# An antibody Fv against a DUF4354 family protein

The starting design is an antibody Fv that sits across two stretches of strand on its target, a DUF4354 family protein from the Brucella/Ochrobactrum group. Every structure and outcome here comes from a computational prediction, not an experiment, and real binding may differ.

Target: MYKKYFIATFVAFSSLAMAQASYAETASTNDLMIIATPKTQSATSSGYKVFFSQTFDIGVANTGATDINLDKVCFIALGDKGKTFNADTIDQKLTSGLLKSGESVKGFAAFAGSDKSIYDVRIVKASESCK

Starting design: VH: EVQLVQSGAEVKKPGASVKVSCKASGYTLTDYNMHWVRQAPGQGLEWIGYINPYVDYTTYRRKFQGRVTMTADTSTSTVYMELSSLRSEDTAVYYCARIFEEGISDTLEYWGQGTLVTVSS VL: DVQVTQSPSSLSASVGDRVTITCRSSYSVIRFSGKYTFSWYLHKPGKAPQLLIYEASTRLSGVPDRFSGSGSGTDFTLTISSLQPEDFATYYCQQLVPDGGTFGQGTKVEIK

In silico complex, binder last:
Amino acid sequence: MYKKYFIATFVAFSSLAMAQASYAETASTNDLMIIATPKTQSATSSGYKVFFSQTFDIGVANTGATDINLDKVCFIALGDKGKTFNADTIDQKLTSGLLKSGESVKGFAAFAGSDKSIYDVRIVKASESCK
Amino acid sequence: EVQLVQSGAEVKKPGASVKVSCKASGYTLTDYNMHWVRQAPGQGLEWIGYINPYVDYTTYRRKFQGRVTMTADTSTSTVYMELSSLRSEDTAVYYCARIFEEGISDTLEYWGQGTLVTVSS
Amino acid sequence: DVQVTQSPSSLSASVGDRVTITCRSSYSVIRFSGKYTFSWYLHKPGKAPQLLIYEASTRLSGVPDRFSGSGSGTDFTLTISSLQPEDFATYYCQQLVPDGGTFGQGTKVEIK
């Protein structure tokens, strides 16, 4: 008498948990509004290489209807002719945790390149595939 | 063997300038950034700034902007730090330090012996 | 500028004691590689500072394994598992950012 409904309950819970995990992965970076303000320029020599770096103050706002998991988000600086620069150093406020719908977060990020063209970059975008 | 050898102790009056040298050996000066750090008596370590001697680029802590100038002479493998408009609170031991070998590391591995600068009225 | 708060400012300990020093940064800073830009130094009067730990937890070659670094986010710890006579010194942490580095205020480890 007490065994029939017990089995059905477990199956339902498993399906719900899978749906919640799937929902978090479908959040889109297209809903992130990014304002990047250039700050400090730097240059680092290490052995045979020179790295040029531009630091930005970054503001990120979630303009979408769903929460966005920043753990899945990386930031790319966009230069001329489609050239991209990965963030070298980043404030973890920008890359960890949930950014709720309608919320914003601020932090800094630094982007490095092999020449001074990084110093002229003014556009930063979010991506889910920075690797 | 990497070695950083600094100039000797200096005694200055308020309002003067001091120029501390750091001669590098055991590597090519332009291959690595050089940092400057100071320690006032009874105080902790304070980062001042760095120079990249390859592209002659400098970055200074905001409190030193306008008073500090770092230069490099590749022909003598020497970096200089000049601090102007000296005050009594500038009394400190000044260190040059080279960044860690390989990669994009800002960690300071090799240090000079230090230069005592005394500013007395 | 990044602010780094180090504690305690001083401590008294005996040879063989376990010593723990903590630092908190005003920013949680990470490289693309997933490594923290956080270092620990030892400093004795009349000597140059010595690097002990970099990337939060990596010992520099030649540093004894009684020294260990740990932490994540904004909170970092240096542990000396069994204090030796040569370990009485002032210890500094440093947060590195592309715009420079900030040292903690230091922790003087004194013989009890």
């Amino acid at each position: 008498m007490y065994k029939k409904y017990f089995i059905a309950t477990f199956v339902a819970f498993s399906s719900l948990a899978m749906a919640q995990a799937s929902y978090a992965e479908t959040a889109s970076t297209n809903d992130l509004m990014i304002i990047a303000t250039p700050k400090t320029q730097s240059a680092t020599s290490s052995g045979y290489k020179v790295f040029f770096s531009q630091t930005f103050d970054i503001g990120v706002a979630n303009t979408g209807a769903t929460d966005i998991n920043l753990d899945k988000v990386c930031f790319i600086a966009l230069g001329d002719k489609g050239k991209t620069f990965n963030a070298d150093t980043i404030d973890q406020k920008l890359t960890s945790g949930l950014l709720k719908s309608g919320e914003s977060v601020k932090g800094f990020a630094a982007f490095a390149g092999s020449d001074k063209s990084i110093y002229d970059v003014r556009i930063v975008k979010a991506s889910e595939s920075c690797k | 063997e990497v070695q950083l050898v600094q100039s000797g102790a200096e005694v200055k009056k308020p309002g003067a300038s001091v120029k501390v040298s750091c001669k590098a050996s055991g590597y090519t000066l332009t291959d690595y950034n050089m940092h400057w750090v100071r320690q006032a008596p009874g105080q902790g370590l304070e980062w001042i700034g760095y120079i990249n001697p390859y592209v002659d680029y400098t970055t200074y802590r905001r409190k030193f902007q306008g008073r500090v100038t770092m230069t490099a002479d590749t022909s003598t493998s020497t970096v200089y730090m000049e601090l102007s408009s000296l005050r009594s609170e500038d009394t400190a031991v000044y260190y040059c330090a080279r960044i860690f070998e390989e990669g994009i590391s800002d960690t300071l591995e090799y240090w000079g012996q230090g230069t005592l600068v005394t500013v007395s009225s | 500028d990044v602010q780094v708060t180090q504690s305690p400012s001083s401590l008294s300990a005996s040879v063989g004691d376990r010593v723990t020093i903590t630092c908190r940064s005003s920013y949680s800073v990470i490289r693309f590689s997933g490594k923290y830009t956080f270092s620990w130094y030892l400093h004795k009067p009349g000597k140059a500072p010595q690097l002990l730990i970099y990337e939060a937890s990596t010992r520099l070659s030649g540093v004894p394994d009684r020294f260990s670094g740990s932490g994540s986010g904004t909170d970092f710890t240096l542990t000396i598992s069994s204090l030796q006579p040569e370990d009485f010194a002032t210890y500094y942490c440093q947060q590195l950012v592309p715009d420079g580095g900030t040292f903690g205020q230091g922790t003087k480890v004194e013989i009890k």

Numbering runs sequentially along each chain, without an antibody scheme. The heavy-chain loops follow target Gln41 to Gly47, making hydrogen bonds largely to the backbone. Light-chain CDR-L1 pairs with the backbone of target Asp88, Ile90 and Gln92, and joins CDR-L3 in covering target Phe108. Each design below is made from, and compared with, the best so far: the incumbent.

## The heavy-chain loops and neighbouring CDR-L3

Q: Heavy-chain Ile104 only grazes target Asp88. Is predicted binding up, down or flat after p.Ile104Val?

A: Flat, so the incumbent stays. Valine makes no lasting contact with the target. The deleted carbon probably contributes little in this pose.

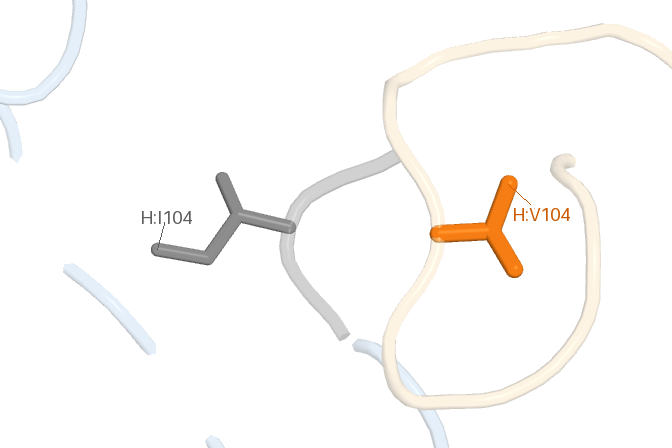
Heavy-chain p.Ile104Val, with the old side chain (gray) overlaid on the new (orange); target residues, blue in other close-ups, are too distant to draw. Each close-up shows one of several predicted models, with close polar atoms joined by dashes; only those that persist from model to model count as bonds in the text.

Q: Heavy-chain Asp31 forms backbone hydrogen bonds with target Ser46 and Gly47 and rests against the latter. Suppose someone swaps in p.Asp31Glu. Is that an upgrade for binding?

A: No, the prediction is more of a wash, and aspartate stays. Glutamate keeps the backbone bond to target Gly47, which presumably depends little on side-chain length.

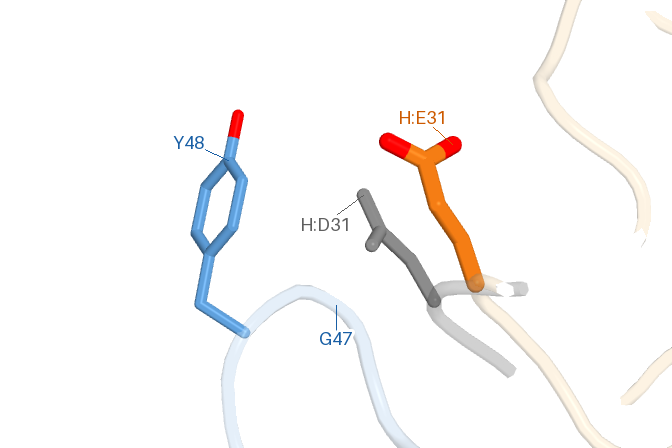
Heavy-chain p.Asp31Glu beside target Gly47 and Tyr48.

Q: Heavy-chain Tyr54 leans on target Val50. Hypothetically, would p.Tyr54Phe leave this antibody worse at binding the target, or better?

A: Neither, as modelled, and the replacement is set aside. Phenylalanine meets the same valine, suggesting that the hydroxyl is dispensable.

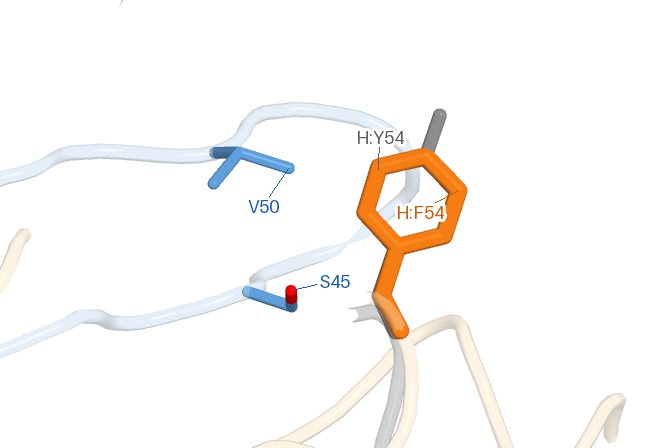
Heavy-chain p.Tyr54Phe with target Ser45 and Val50.

Q: Heavy-chain Asp31 bonds to the backbone of target Ser46 and Gly47, while light-chain Asp99 touches and hydrogen-bonds to target Thr40. Does heavy-chain p.Asp31Glu + light-chain p.Asp99Phe improve recognition?

A: No; predicted recognition is essentially unaffected, and neither is kept. Glutamate retains the backbone bonds. Phenylalanine lies against target Thr40, Thr55 and Phe108, but the hydrogen bond goes and light-chain Val97 leaves target Phe108. These gains and losses may cancel.

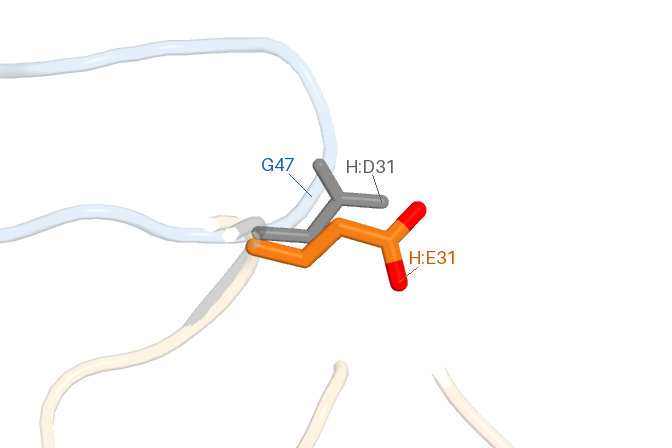
Heavy-chain p.Asp31Glu next to target Gly47.

Q: Heavy-chain Ser105 has no consistent partner on the target. Does p.Ser105Tyr raise, lower or preserve binding?

A: It raises predicted binding, and this design becomes the incumbent. Tyrosine reaches target Thr44, Ser46 and Phe51 and hydrogen-bonds to target Asp88. A large ring with a polar tip appears to fill space that serine cannot, linking both stretches of the site.

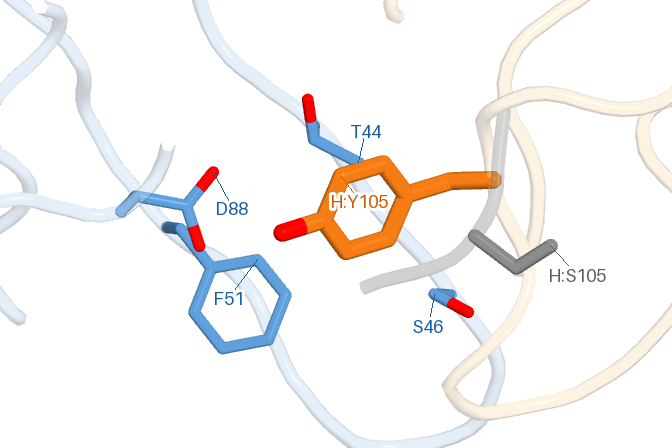
Heavy-chain p.Ser105Tyr among target Thr44, Ser46, Phe51 and Asp88.

## Along the two target strands

Q: Light-chain Ile30 pairs its backbone with target Ile90 and lies against target Gln92. Up, down or flat: binding after p.Ile30Asp?

A: Sharply down in the prediction, so isoleucine stays. The complex cannot be placed reliably, leaving no new contacts to interpret. One possibility is repulsion from nearby target Asp88 and Asp91.

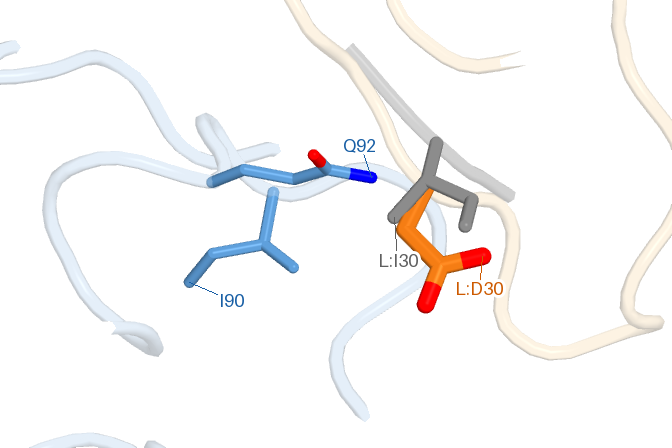
Light-chain p.Ile30Asp with target Ile90 and Gln92.

Q: Heavy-chain Asn33 hydrogen-bonds to the backbone of target Ala43 and Ser45 and touches target Thr44; light-chain Arg31 forms a salt bridge with target Asp88. Would swapping in heavy-chain p.Asn33Thr + light-chain p.Arg31Gln be an upgrade?

A: No, a predicted downgrade, and both are dropped. Threonine holds only target Ser45, while glutamine merely brushes target Asp88 and Thr89. The missing asparagine contacts, the missing salt bridge or both could be responsible.

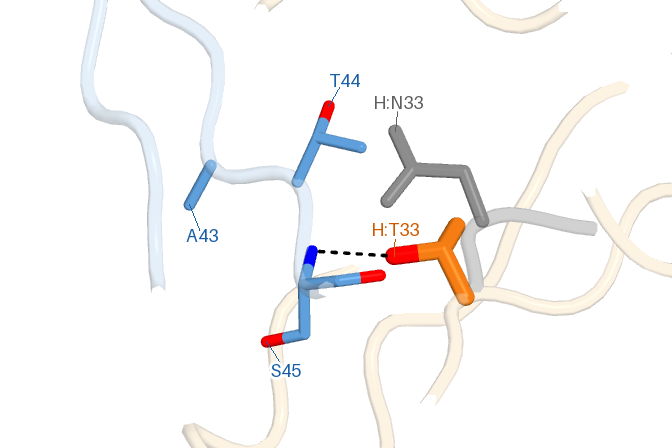
Heavy-chain p.Asn33Thr along target Ala43, Thr44 and Ser45.

Q: Heavy-chain Asn52 touches target Ala43 and hydrogen-bonds to target Ser45. Would p.Asn52Leu make this a worse binder or a better one?

A: Far worse, by computation; the incumbent stands. Leucine contacts target Ala43, Thr44 and Ser45 without the hydrogen bond, and heavy-chain Asn33 loses its backbone pairing with target Ser45. Nonpolar contact seems a poor substitute for an amide beside this strand's polar groups.

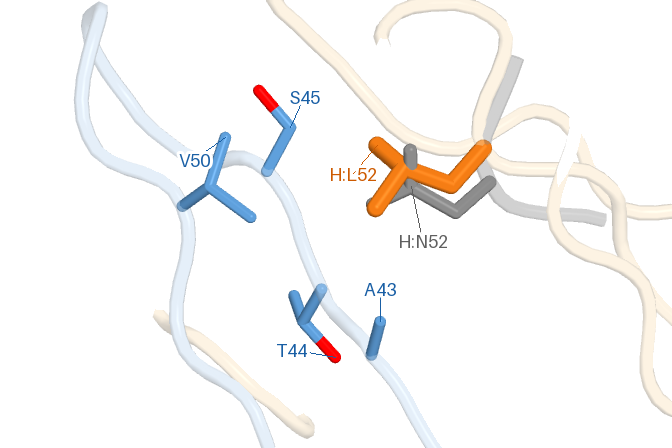
Heavy-chain p.Asn52Leu with target Ala43, Thr44, Ser45 and Val50.

Q: Light-chain Ser28 bonds to target Gln92 through backbone and side chain, and light-chain Ile30 meets target Ile90 and Gln92. Does p.Ser28Phe + p.Ile30Glu confer improved recognition?

A: No, modelled recognition worsens greatly, and the pair is discarded. Phenylalanine rests on target Gln92, glutamate scarcely reaches target Asp88 and Thr89, and both positions lose their backbone pairing. The earlier aspartate result points to negative charge as a cause, though the bulky ring may also hurt.

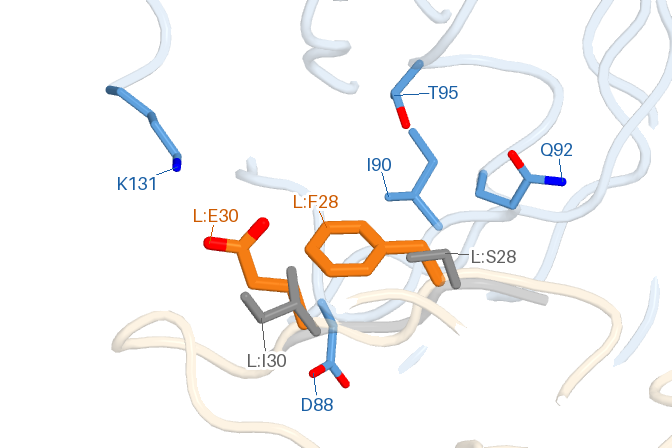
Light-chain p.Ser28Phe + p.Ile30Glu, old binder overlaid on the new pose, with target Asp88, Ile90, Gln92, Thr95 and Lys131.

Q: Heavy-chain Asn33 holds target Ala43 to Ser45, and light-chain Pro98 sits against target Thr89 and Ala110. Does heavy-chain p.Asn33Arg + light-chain p.Pro98Gly raise, lower or preserve binding?

A: It lowers expected binding severely, so neither carries forward. No dependable pose emerges to explain why. Arginine may be too long for this position, and glycine may loosen a loop that proline stiffens.

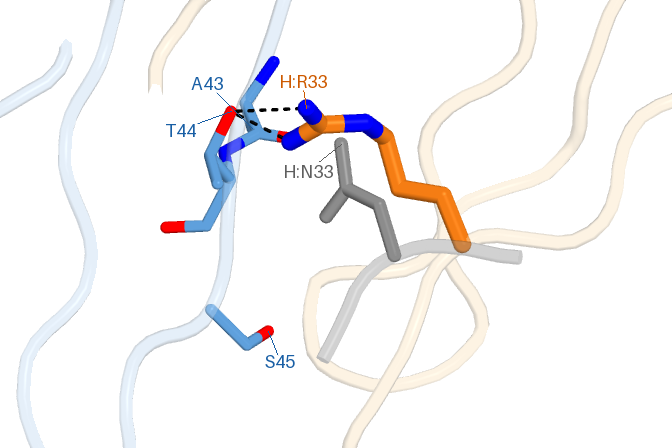
Heavy-chain p.Asn33Arg with target Ala43, Thr44 and Ser45.

Q: Heavy-chain Tyr57 covers target Ser42, Ala43 and Tyr119, while the backbone of heavy-chain Glu101 hydrogen-bonds to target Ser46. Is binding up, down or flat after p.Tyr57Phe + p.Glu101Gly?

A: Predicted binding is up, making this the incumbent. Phenylalanine keeps the ring's contacts and adds target Gln41; glycine retains the backbone bond. Heavy-chain Tyr50 and Asn52 regain bonds to the backbone of target Ala43, and heavy-chain Ile104 reaches target Ser53, although some other contacts go. The loops may settle more comfortably, but neither replacement can be credited alone.

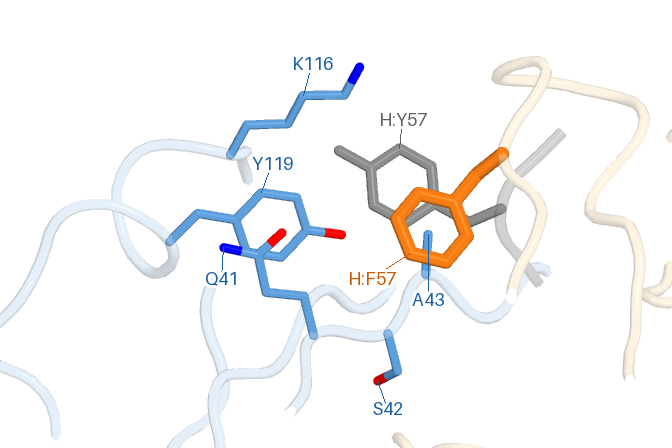
Heavy-chain p.Tyr57Phe with target Gln41, Ser42, Ala43, Lys116 and Tyr119.

## The light-chain loops at target Asp88 and Phe108

Q: Light-chain Arg31 pairs its charge with target Asp88. Suppose p.Arg31Tyr is swapped in. Is that an upgrade?

A: No, a computed downgrade, and arginine stays. Tyrosine only skims target Asp88 and Thr89, while heavy-chain Tyr105 and Asp106 lose hydrogen bonds to target Thr89 and Thr44, respectively. Together with the glutamine design, this suggests that the salt bridge matters.

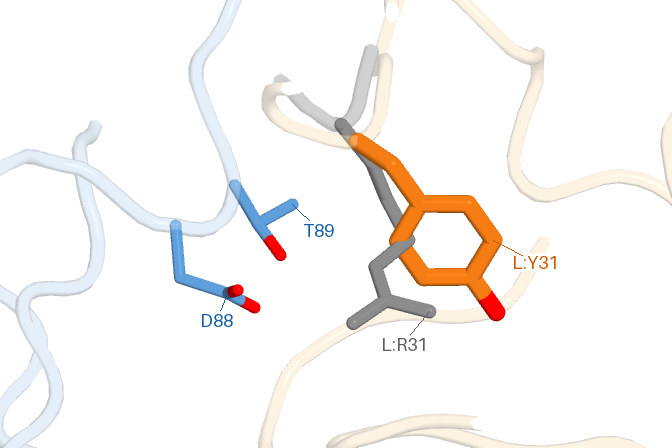
Light-chain p.Arg31Tyr near target Asp88 and Thr89.

Q: Light-chain Ile30 still bonds to the backbone of target Ile90 and touches target Gln92. Hypothetically, would p.Ile30Lys make this antibody worse at binding its target, or better?

A: Neither, according to the prediction, so the incumbent remains. Lysine preserves both contacts. Since both acidic designs fare badly, the position seems to need freedom from negative charge more than it needs isoleucine itself.

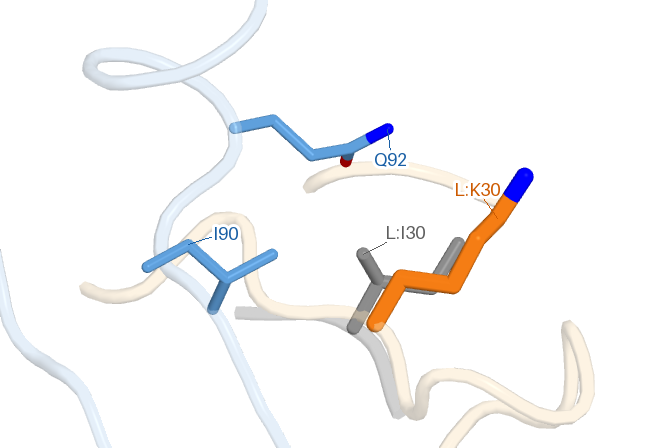
Light-chain p.Ile30Lys beside target Ile90 and Gln92.

Q: Light-chain Val29 nestles among target Thr89, Ile90, Asp91 and Phe108. Does p.Val29Ile improve recognition of the target?

A: Yes, predicted recognition improves, and this design takes over as incumbent. Isoleucine touches the same residues, so new partners do not explain the gain. Its extra carbon may fill the existing space more snugly.

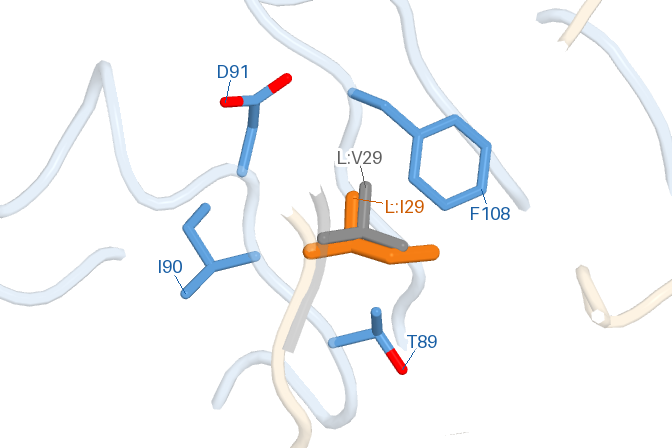
Light-chain p.Val29Ile among target Thr89, Ile90, Asp91 and Phe108.

Q: Light-chain Val97 rests against target Phe108. Does p.Val97Leu raise, lower or preserve binding?

A: It preserves modelled binding and is not adopted. Leucine meets the same ring, while light-chain Pro98 loses touch with target Ala110. Extra bulk apparently offers no net benefit here.

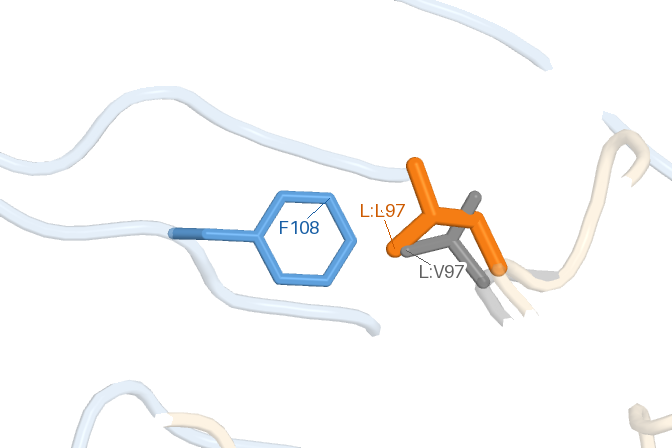
Light-chain p.Val97Leu beside target Phe108.

Q: Light-chain Phe32 pairs its backbone with target Asp88 and leans on target Lys131. Up, down or flat: binding after p.Phe32Leu?

A: Flat in the model, so phenylalanine stays. Leucine keeps the backbone bond but gives up target Lys131, suggesting that the ring's contact adds little.

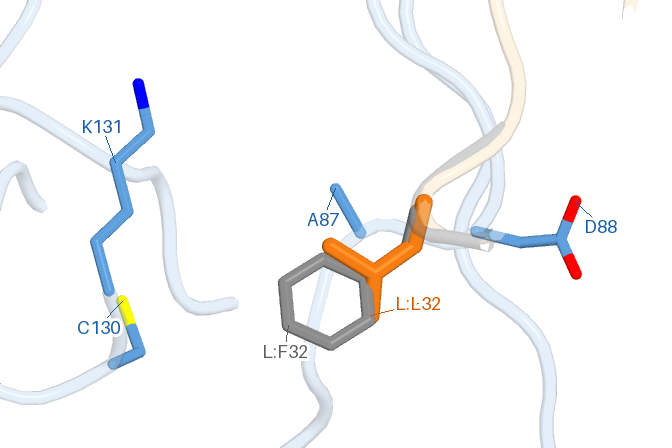
Light-chain p.Phe32Leu with target Ala87, Asp88, Cys130 and Lys131.

## The heavy-chain loops at target Ser46 and Phe52

Q: Heavy-chain Val55 touches target Phe52, and the backbone of heavy-chain Gly101 bonds to target Ser46. Suppose someone introduces p.Val55Ser + p.Gly101Ile. Would binding get an upgrade?

A: No, a large predicted downgrade, and the incumbent holds. Serine leaves target Phe52 and hardly reaches target Ala43. Isoleucine presses on target Ser46 without the hydrogen bond, and heavy-chain Asp31 and Tyr32 lose contacts nearby. Lost hydrophobic packing and crowding by a branched side chain are both plausible, and this design cannot separate them.

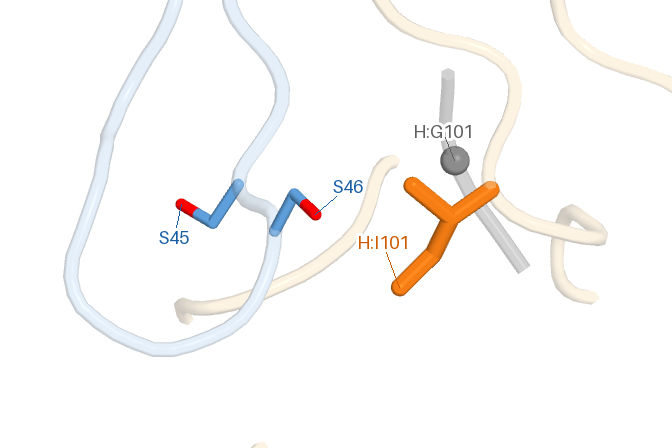
Heavy-chain p.Gly101Ile beside target Ser45 and Ser46.

## The whole interface

The best design carries heavy-chain p.Tyr57Phe + p.Glu101Gly + p.Ser105Tyr and light-chain p.Val29Ile. It is predicted to bind far better than the start, and its interface is modelled with confidence.

Final design: VH: EVQLVQSGAEVKKPGASVKVSCKASGYTLTDYNMHWVRQAPGQGLEWIGYINPYVDFTTYRRKFQGRVTMTADTSTSTVYMELSSLRSEDTAVYYCARIFGEGIYDTLEYWGQGTLVTVSS VL: DVQVTQSPSSLSASVGDRVTITCRSSYSIIRFSGKYTFSWYLHKPGKAPQLLIYEASTRLSGVPDRFSGSGSGTDFTLTISSLQPEDFATYYCQQLVPDGGTFGQGTKVEIK

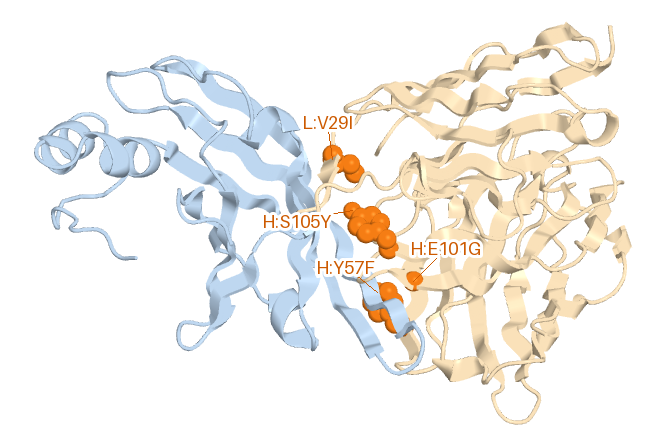
The final complex, with the target pale blue, the binder pale orange and side chains that differ from the start as orange spheres.

On the heavy-chain side, the predictions favor keeping Asn33 and Asn52, whose small amides hydrogen-bond along target Ala43 to Ser45. They favor tyrosine at heavy-chain 105, although its partners shift and it finishes against target Thr89. Heavy-chain Phe57 and Gly101 are supported as a pair, and heavy-chain Val55 is best left against target Phe52.

On the light-chain side, they favor intact backbone pairing from residues 28, 30 and 32 to target Gln92, Ile90 and Asp88. They also favor isoleucine at light-chain 29 against target Phe108, and positively charged light-chain Arg31 opposite target Asp88.

The clearest things to avoid in the predictions are leucine at heavy-chain 52, an acid at light-chain 30 and loss of the light-chain Arg31 salt bridge. Replacing heavy-chain Asn33 or Val55, replacing light-chain Ser28 or Pro98, and putting isoleucine at heavy-chain 101 also look risky, though that evidence comes only from paired replacements.